Designing a nanobody against a DUF4325 domain-containing protein

A phenylalanine on one of the target's strands sits at the center of this binding site, flanked in sequence by a tyrosine and a lysine, with helices nearby. The target is a DUF4325 domain-containing protein, and the binder is a nanobody. All structures and binding effects described here come from computation, not from measurement.

The target sequence is: MTKIELYNYTGDFAENKDIAKDLRINCIEPNIVNDSVQLDFNNITSATQSFIHALISNVIRINGVDVLDRLYFKNCNDQIKTIINIVVDYVQDGIFIDPEDM

The starting nanobody is: QVQLQESGGGLVQAGGSLRLSCTTSGLTFSRSILSWFRQAPGEEREFVGAISISGGSTDYADSVKGRFTISRDNAKNTFYLQMNSLKTEDTAVYYCAASRNFFINDAGDYEYWGQGTQVTVSS

Here is the predicted structure of the unmutated complex.
């Protein structure tokens, strides 16, 4: 299992979608094909929907919804859980709005 | 209905080992996460460890890493907590829990719980 501590990249406010994209391409995508990835939100007090979208939406779209059996979210507060659920629902409903995720 | 039942608890000396079992029934979801929690008297339930549905991925609390191992036998719908090098601070009621969600370490994220089994580690 690959474990990513998001605070080390974002500080307490996870908003920068360029950081999210770098984490997705360099840490999530290489490890999710044959292994699990854990995203640790310890010390993250808030996140934007654009950050979460950039972090996980293309992973789910490319690998299919079964990838959610290998993608885990640790130490999330209620706001962050709500945003993650919204993003997952949008991807499953086919709402894809970021051309860079192609 | 989903049911979880723990077994294997008891009294053990410090430095000893114990194996807990959690028998599951009614888990029909491909995304069930199976976890162990524990609760000492006067404390909140504490995450011990989790295992993915596939059984290939595990996560542990820092306090038990290297001493505890979670495994799963899908043919028996059972998962296990092997506890080695037990310490008096490991004394607690141990619970197995299951969730259909992908959030893993907060007791509030788990929908299904066993009744608990007591583990007592004596010095």
């Amino acid at each position: 299992m690959t474990k990513i501590e998001l605070y080390n990249y974002t500080g307490d406010f996870a908003e920068n979608k360029d950081i999210a994209k770098d984490l997705r391409i360099n840490c999530i995508e290489p490890n999710i094909v044959n292994d699990s990835v854990q995203l640790d939100f310890n010390n993250i007090t808030s996140a934007t929907q654009s950050f979460i979208h950039a972090l996980i939406s293309n992973v789910i779209r490319i690998n299919g919804v079964d990838v959610l059996d290998r993608l885990y979210f640790k130490n999330c507060n209620d706001q962050i859980k709500t945003i993650i659920n919204i993003v997952v629902d949008y991807v499953q409903d086919g709402i894809f709005i970021d051309p860079e995720d192609m | 209905q989903v049911q979880l039942q723990e077994s294997g608890g008891g009294l053990v000396q410090a430095g000893g080992s114990l194996r807990l079992s959690c028998t599951t029934s009614g888990l029909t979801f491909s995304r069930s996460i199976l976890s162990w929690f524990r609760q000492a008297p006067g404390e909140e339930r504490e995450f011990v460890g989790a295992i993915s549905i596939s059984g290939g991925s595990t996560d542990y609390a820092d306090s038990v890493k290297g001493r505890f191992t979670i495994s799963r036998d899908n043919a028996k719908n059972t998962f296990y907590l092997q506890m080695n090098s037990l310490k008096t601070e490991d004394t607690a009621v141990y619970y197995c829990a299951a969730s259909r969600n992908f959030f893993i370490n907060d007791a509030g994220d788990y929908e299904y719980w066993g009744q608990g089994t007591q583990v007592t580690v004596s010095s």

Residues are numbered sequentially along each chain, not by an antibody scheme. That central phenylalanine is the target's Phe73. The binder's CDR3 loop forms backbone hydrogen bonds to it through Phe102 and Ile104, while Phe103 packs against it and the neighboring helix. Binder Asp106 and Asp109 pair with target Lys81, and Asp59 in CDR2 pairs with target Lys3 and Lys74. Each candidate makes replacements in the parent sequence, meaning the best binder so far, and is compared with it.

Introduced together into the binder, Gly55→Ser in CDR2 and Phe102→Tyr in CDR3 give an improved predicted affinity. Ser55 only grazes target Ser36, where glycine had no lasting contact. Tyr102 keeps the backbone bond to target Phe73 and the packing on Leu68, Phe73 and Val88, giving up Ile84 but gaining a hydrogen bond to Asn85. Elsewhere, binder Arg31 gains a salt bridge to target Asp69, and binder Ser52 a hydrogen bond to target Tyr72. Tyrosine plausibly suits a hydrophobic patch with a polar rim, but neither replacement can be credited alone. Both enter the parent sequence.

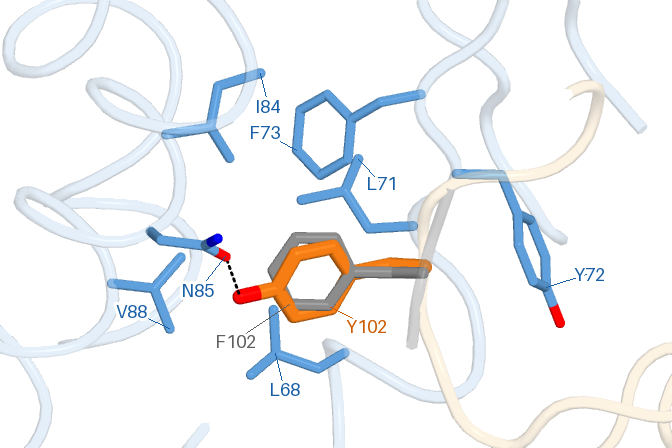
Phe102→Tyr near target Leu68, Phe73, Asn85 and Val88, with the old side chain gray, the new one orange and target residues blue. These views use one predicted model apiece and draw its polar contacts as dashes; the text follows the consensus of the predictions, so the two can differ.

The candidate combining Tyr102→Trp and Asn105→Glu in CDR3 looks like a large step backward in the predictions. In the parent, Tyr102 bonds to target Phe73 and Asn85, while Asn105 bonds to target Asn75. The candidate cannot be placed reliably on the target. Either larger side chain might disturb the loop, and their effects cannot be separated.

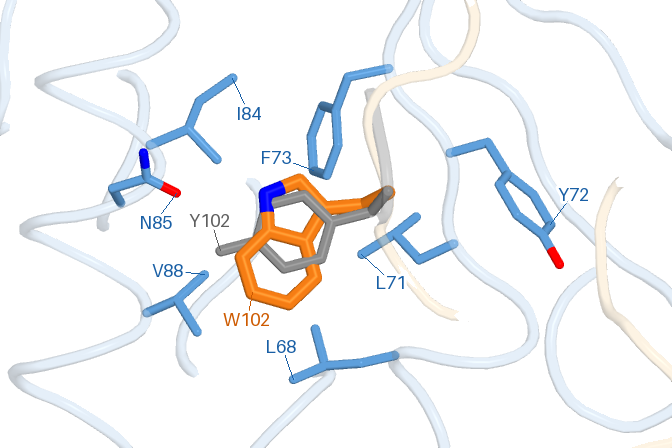
Tyr102→Trp beside target Leu68, Phe73, Asn85 and Val88.

Our model estimates that Asp59→Glu in CDR2 diminishes binding. Glutamate keeps both salt bridges, to target Lys3 and Lys74, but no longer packs on Lys74. Binder Arg31 loses its salt bridge and Ser57 its contact with target Met1, although Ser54, Ser57 and Tyr102 gain other contacts. The extra methylene may shift how the binder sits, so conserving charge is not enough.

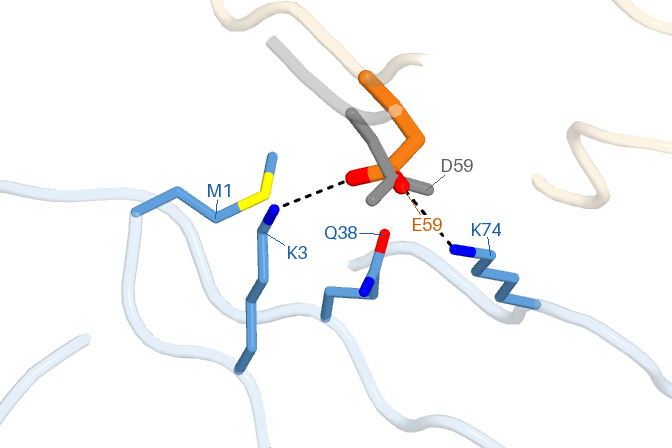
Asp59→Glu with target Met1, Lys3, Gln38 and Lys74.

Judged against the parent sequence, Phe103→Thr confers greatly diminished predicted binding. The CDR3 phenylalanine lies in a pocket formed by target Phe73, Cys76, Lys81, Ile84 and Asn85, whereas threonine yields no trustworthy complex. A small, partly polar side chain probably leaves too much of that pocket empty.

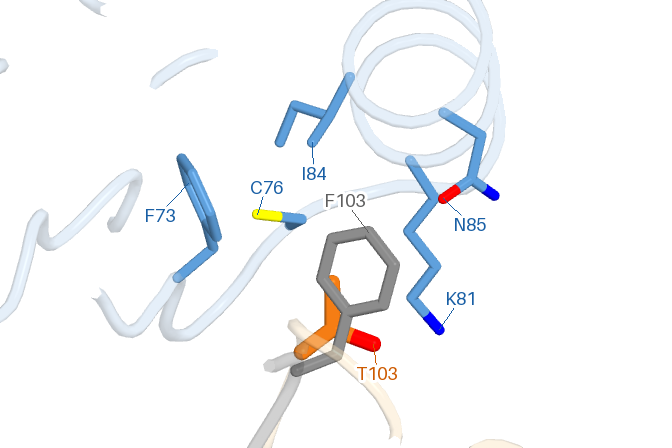
Phe103→Thr among target Phe73, Cys76, Lys81, Ile84 and Asn85.

When Arg31→Phe in CDR1 and Phe103→Glu are introduced into the parent sequence, modelled binding is severely weakened. No dependable binding position emerges. The first replacement removes the side chain that pairs with target Asp69, and the second puts a charge where a ring packed against target Phe73 and Ile84. Both could be costly.

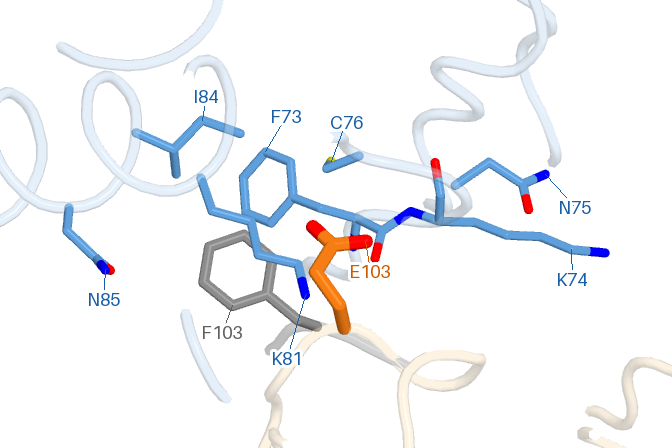
Phe103→Glu, laid onto the parent's pose, near target Phe73, Cys76, Lys81 and Ile84.

With Phe103→Ile, the binder's computed affinity is compromised. Isoleucine still touches target Phe73, Cys76, Lys81 and Ile84, but misses Asn85. A few contacts appear elsewhere, while binder Arg31 and Asp106 lose their salt bridges and Asn105 loses a hydrogen bond to target Asn75. A branched hydrocarbon seems an imperfect stand-in for the flat ring.

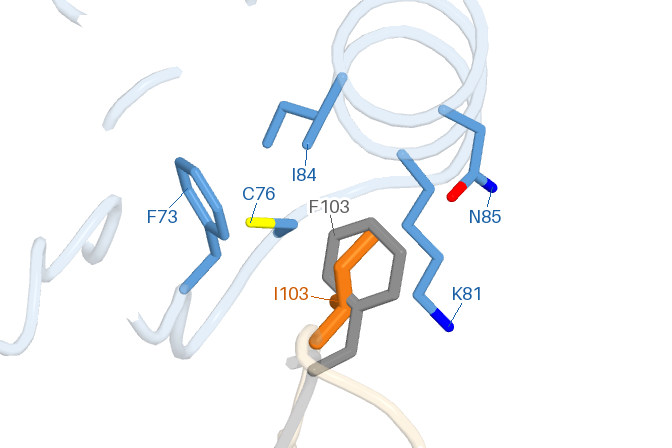
Phe103→Ile among target Phe73, Cys76, Lys81, Ile84 and Asn85.

The candidate carrying Phe103→Gln and Asp106→Glu looks, by prediction, like a major setback. The parent's ring fills the pocket and its Asp106 pairs with target Lys81, but the candidate has no credible placement. It makes the pocket residue polar and lengthens the acid at once, so this comparison alone cannot divide the blame.

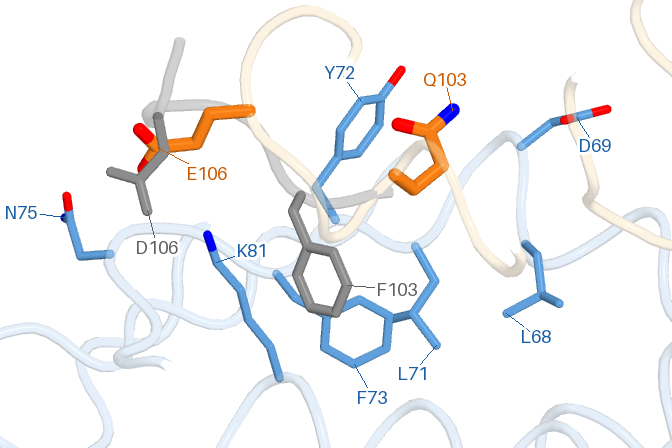
Phe103→Gln and Asp106→Glu, shown with target Tyr72, Phe73, Asn75 and Lys81.

The model estimates that Ile104→Ser in CDR3 sharply reduces binding. Isoleucine rests on target Gln38, Tyr72 and Lys74 while its backbone bonds to Phe73. With serine, the complex is too uncertain to read. Serine could in principle make the same backbone bond, which suggests that the nonpolar side chain matters too.

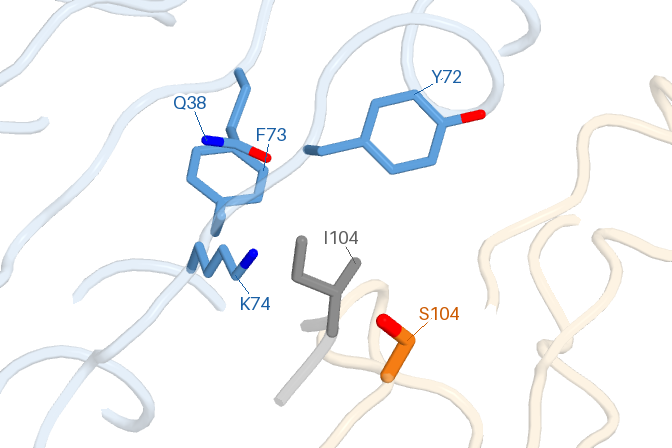
Ile104→Ser facing target Gln38, Tyr72, Phe73 and Lys74.

Compared with the parent sequence, Ile104→Pro confers far weaker predicted binding, again without a reliable pose. Proline is nonpolar, but it lacks a backbone NH and restricts the chain's shape. It probably reproduces neither isoleucine's pairing with target Phe73 nor its reach across Tyr72 and Lys74.

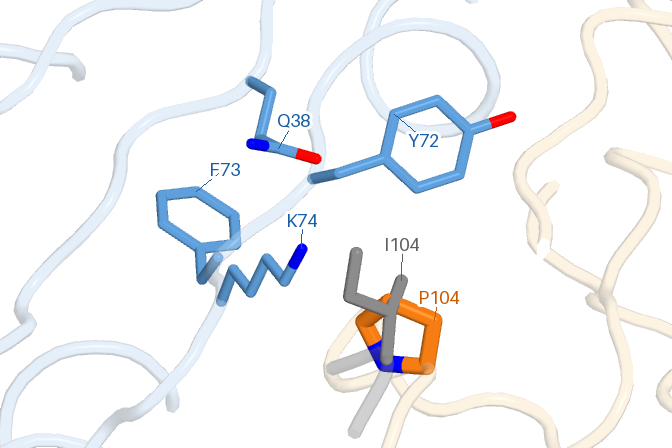
Ile104→Pro facing target Gln38, Tyr72, Phe73 and Lys74.

When Phe103→Gln is introduced alone, binding is predicted to weaken greatly. The parent's packing around target Phe73 and Ile84 gives way to an unresolved complex, so this replacement suffices for a loss like that seen when it accompanied Asp106→Glu. A flexible polar amide is probably a poor match for the pocket.

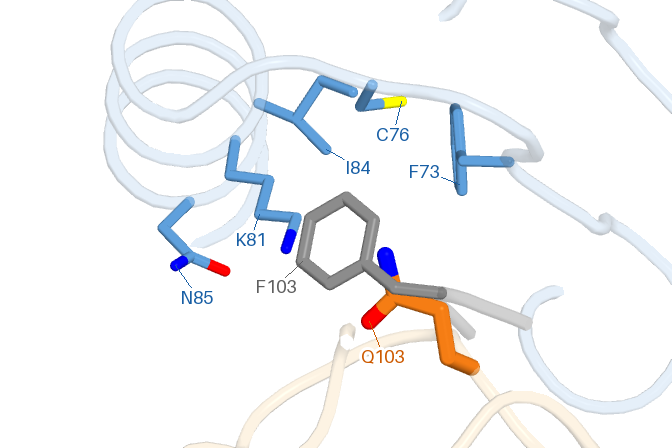
Phe103→Gln among target Phe73, Cys76, Lys81, Ile84 and Asn85.

Placed in the binder, Phe103→Leu gives a badly compromised predicted affinity. Leucine is hydrophobic, yet no convincing pose replaces the ring's fit between target Phe73 and the helix. Shape evidently counts as well, although the contacts do not explain why leucine fares worse than isoleucine.

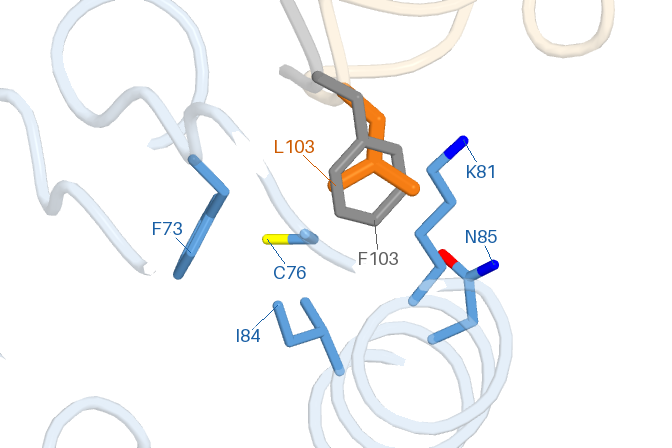
Phe103→Leu among target Phe73, Cys76, Lys81, Ile84 and Asn85.

The Tyr102→Met candidate looks like a step backward for modelled binding. Methionine keeps the backbone bond to target Phe73, packs on Phe73 and Val88, and picks up Ile84. It loses Leu68 and the hydrogen bond to Asn85, suggesting that a flexible chain only partly replaces a ring tipped with a hydroxyl.

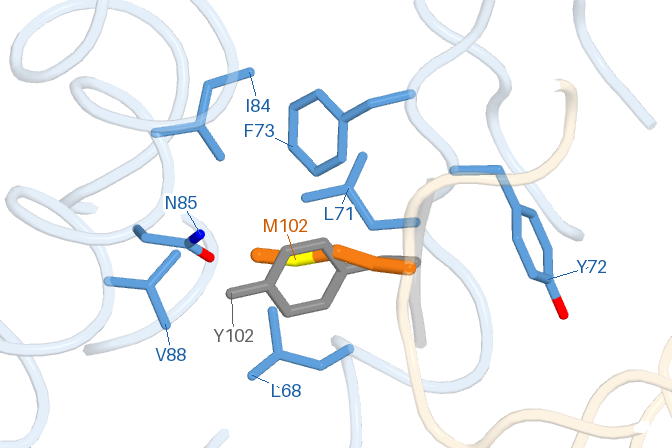
Tyr102→Met beside target Leu68, Phe73, Ile84, Asn85 and Val88.

Our model estimates that Tyr102→Ile also lowers affinity. Isoleucine retains only the packing and backbone bond with target Phe73, losing Leu68, Asn85 and Val88, and binder Arg31 loses its salt bridge. This shorter side chain apparently cannot span the patch that tyrosine covers.

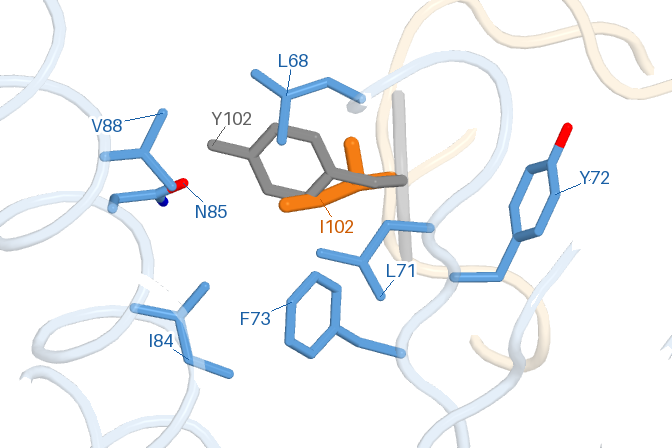
Tyr102→Ile beside target Leu68, Phe73, Asn85 and Val88.

Judged against the parent sequence, Asn105→Asp confers improved predicted binding. Aspartate keeps the packing on target Lys74 and the bond to the backbone of Asn75, but gives up the packing and the other hydrogen bond with Asn75. Contacts alone do not explain the gain. A negative charge near Lys74 may help, although no salt bridge appears. Asp105 joins the parent sequence.

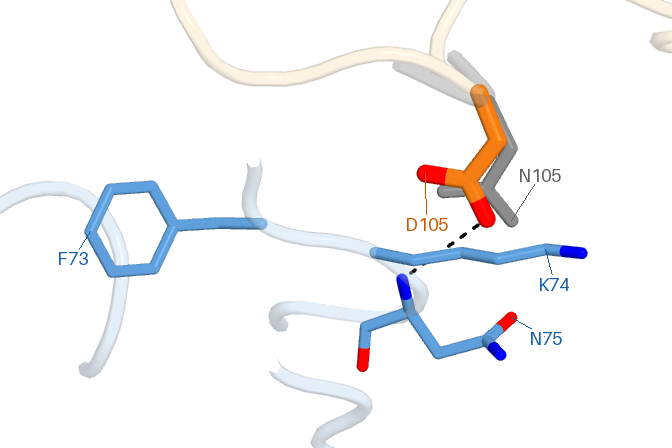
Asn105→Asp next to target Phe73, Lys74 and Asn75.

When Ser30→His in CDR1 and Tyr102→Glu are introduced together, expected binding falls steeply, and the binder has no well-defined position. In this parent, Ser30 only brushes target Asp69, whereas Tyr102 packs on target Phe73, Ile84 and Val88. A charge on that hydrophobic patch is the likelier problem, but histidine's contribution is not isolated.

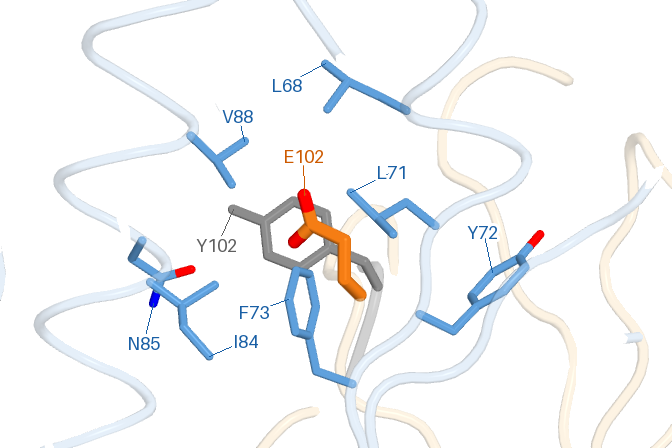
Tyr102→Glu beside target Phe73, Ile84, Asn85 and Val88.

Introduced into the binder, Phe103→Trp gives a much poorer computed affinity. Tryptophan still packs on target Phe73, Cys76, Lys81 and Ile84, losing only Asn85, which hardly explains so large a drop. The double ring may fit awkwardly in a pocket that suits phenylalanine's size and shape.

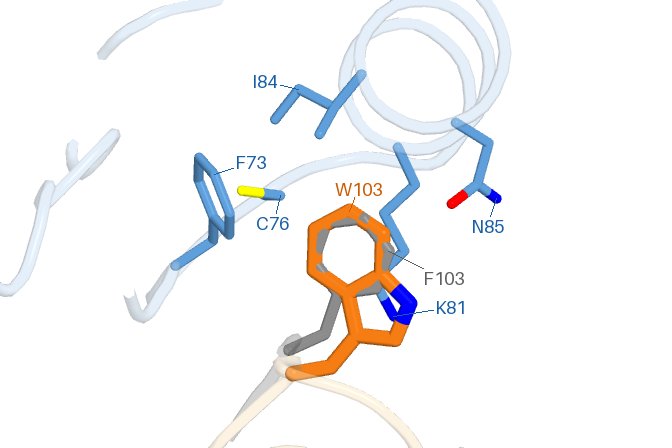
Phe103→Trp among target Phe73, Cys76, Lys81, Ile84 and Asn85.

The Gly108→Arg candidate looks like an improvement in the predictions. Glycine at this CDR3 position makes no persistent contact, while arginine reaches target Asp78 and forms a salt bridge. It also comes close to the like-charged target Lys81, but the new pairing appears to outweigh any repulsion. Arg108 is carried forward.

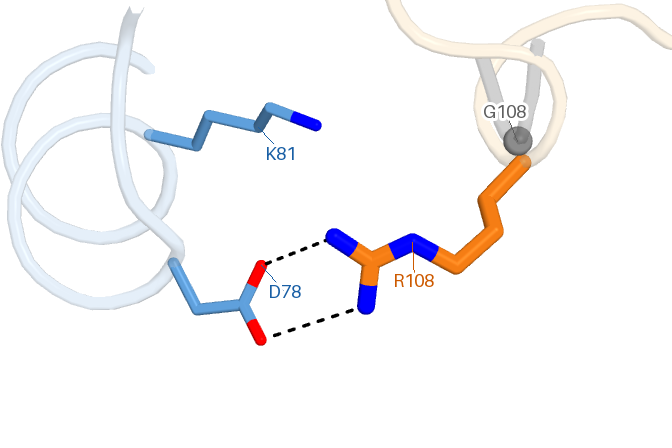
Gly108→Arg with target Asp78 and Lys81.

Our model estimates that Ser52→Gly in CDR2 greatly boosts binding. Serine packs on target Tyr72 and hydrogen-bonds to it, whereas glycine makes only faint contact. Meanwhile, binder Arg31 gains a backbone hydrogen bond to target Asp69, and binder Ser57 bonds to target Ser36. Removing the side chain may let the neighboring loops settle more comfortably, so a residue that makes contacts is not necessarily an asset. Gly52 enters the parent sequence.

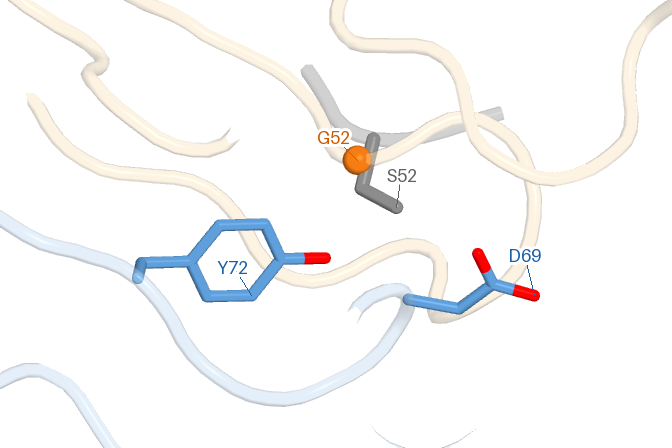
Ser52→Gly near target Asp69 and Tyr72.

Against the parent sequence, Ser57→Ala in CDR2 confers essentially no change in predicted binding. Alanine keeps the packing on target Met1 and loses the hydrogen bond to Ser36. That bond seems to contribute little, perhaps because water can satisfy the same groups. The parent keeps Ser57.

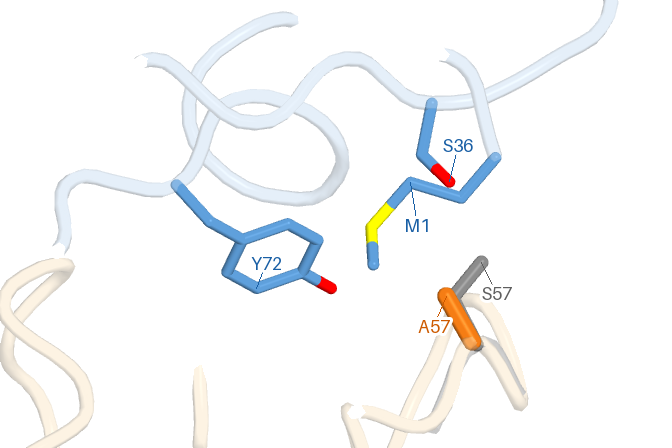
Ser57→Ala with target Met1, Ser36 and Tyr72.

The best design overall carries Ser52→Gly, Gly55→Ser, Phe102→Tyr, Asn105→Asp and Gly108→Arg. It is predicted to bind far better than the starting nanobody, and its interface is modelled with confidence.

Its sequence is: QVQLQESGGGLVQAGGSLRLSCTTSGLTFSRSILSWFRQAPGEEREFVGAIGISSGSTDYADSVKGRFTISRDNAKNTFYLQMNSLKTEDTAVYYCAASRNYFIDDARDYEYWGQGTQVTVSS

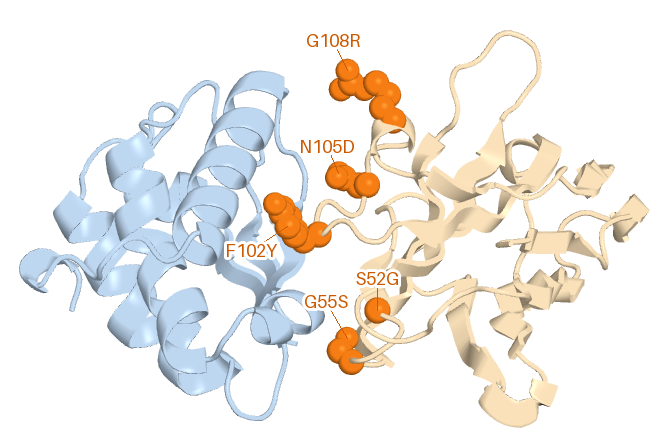
The whole final complex, with the target pale blue, the binder pale orange and side chains that differ from the start as orange spheres.

For this target, the predictions favor a CDR3 that pairs its backbone with target Phe73 and presents well-fitted side chains at binder positions 102 to 104. Tyrosine is preferred at 102, where it covers target Leu68 and Val88 and bonds to Asn85. Position 103 calls for phenylalanine in the pocket between target Phe73, Cys76, Lys81, Ile84 and Asn85, since every alternative tried fares worse. Position 104 favors isoleucine lying across target Tyr72 and Lys74.

Around that core, the predictions favor aspartate at binder position 59 for target Lys3 and Lys74, aspartate at 105 beside target Lys74 and Asn75, and arginine at 108 for target Asp78. Binder Asp106 and Asp109 pair with target Lys81, though neither is tested alone. Next to target Tyr72, glycine is strongly preferred over serine at binder position 52, while position 57 accepts serine or alanine. The changes to avoid are polar, aliphatic or oversized side chains at 103, methionine or isoleucine at 102, serine or proline at 104, and the longer acid at 59.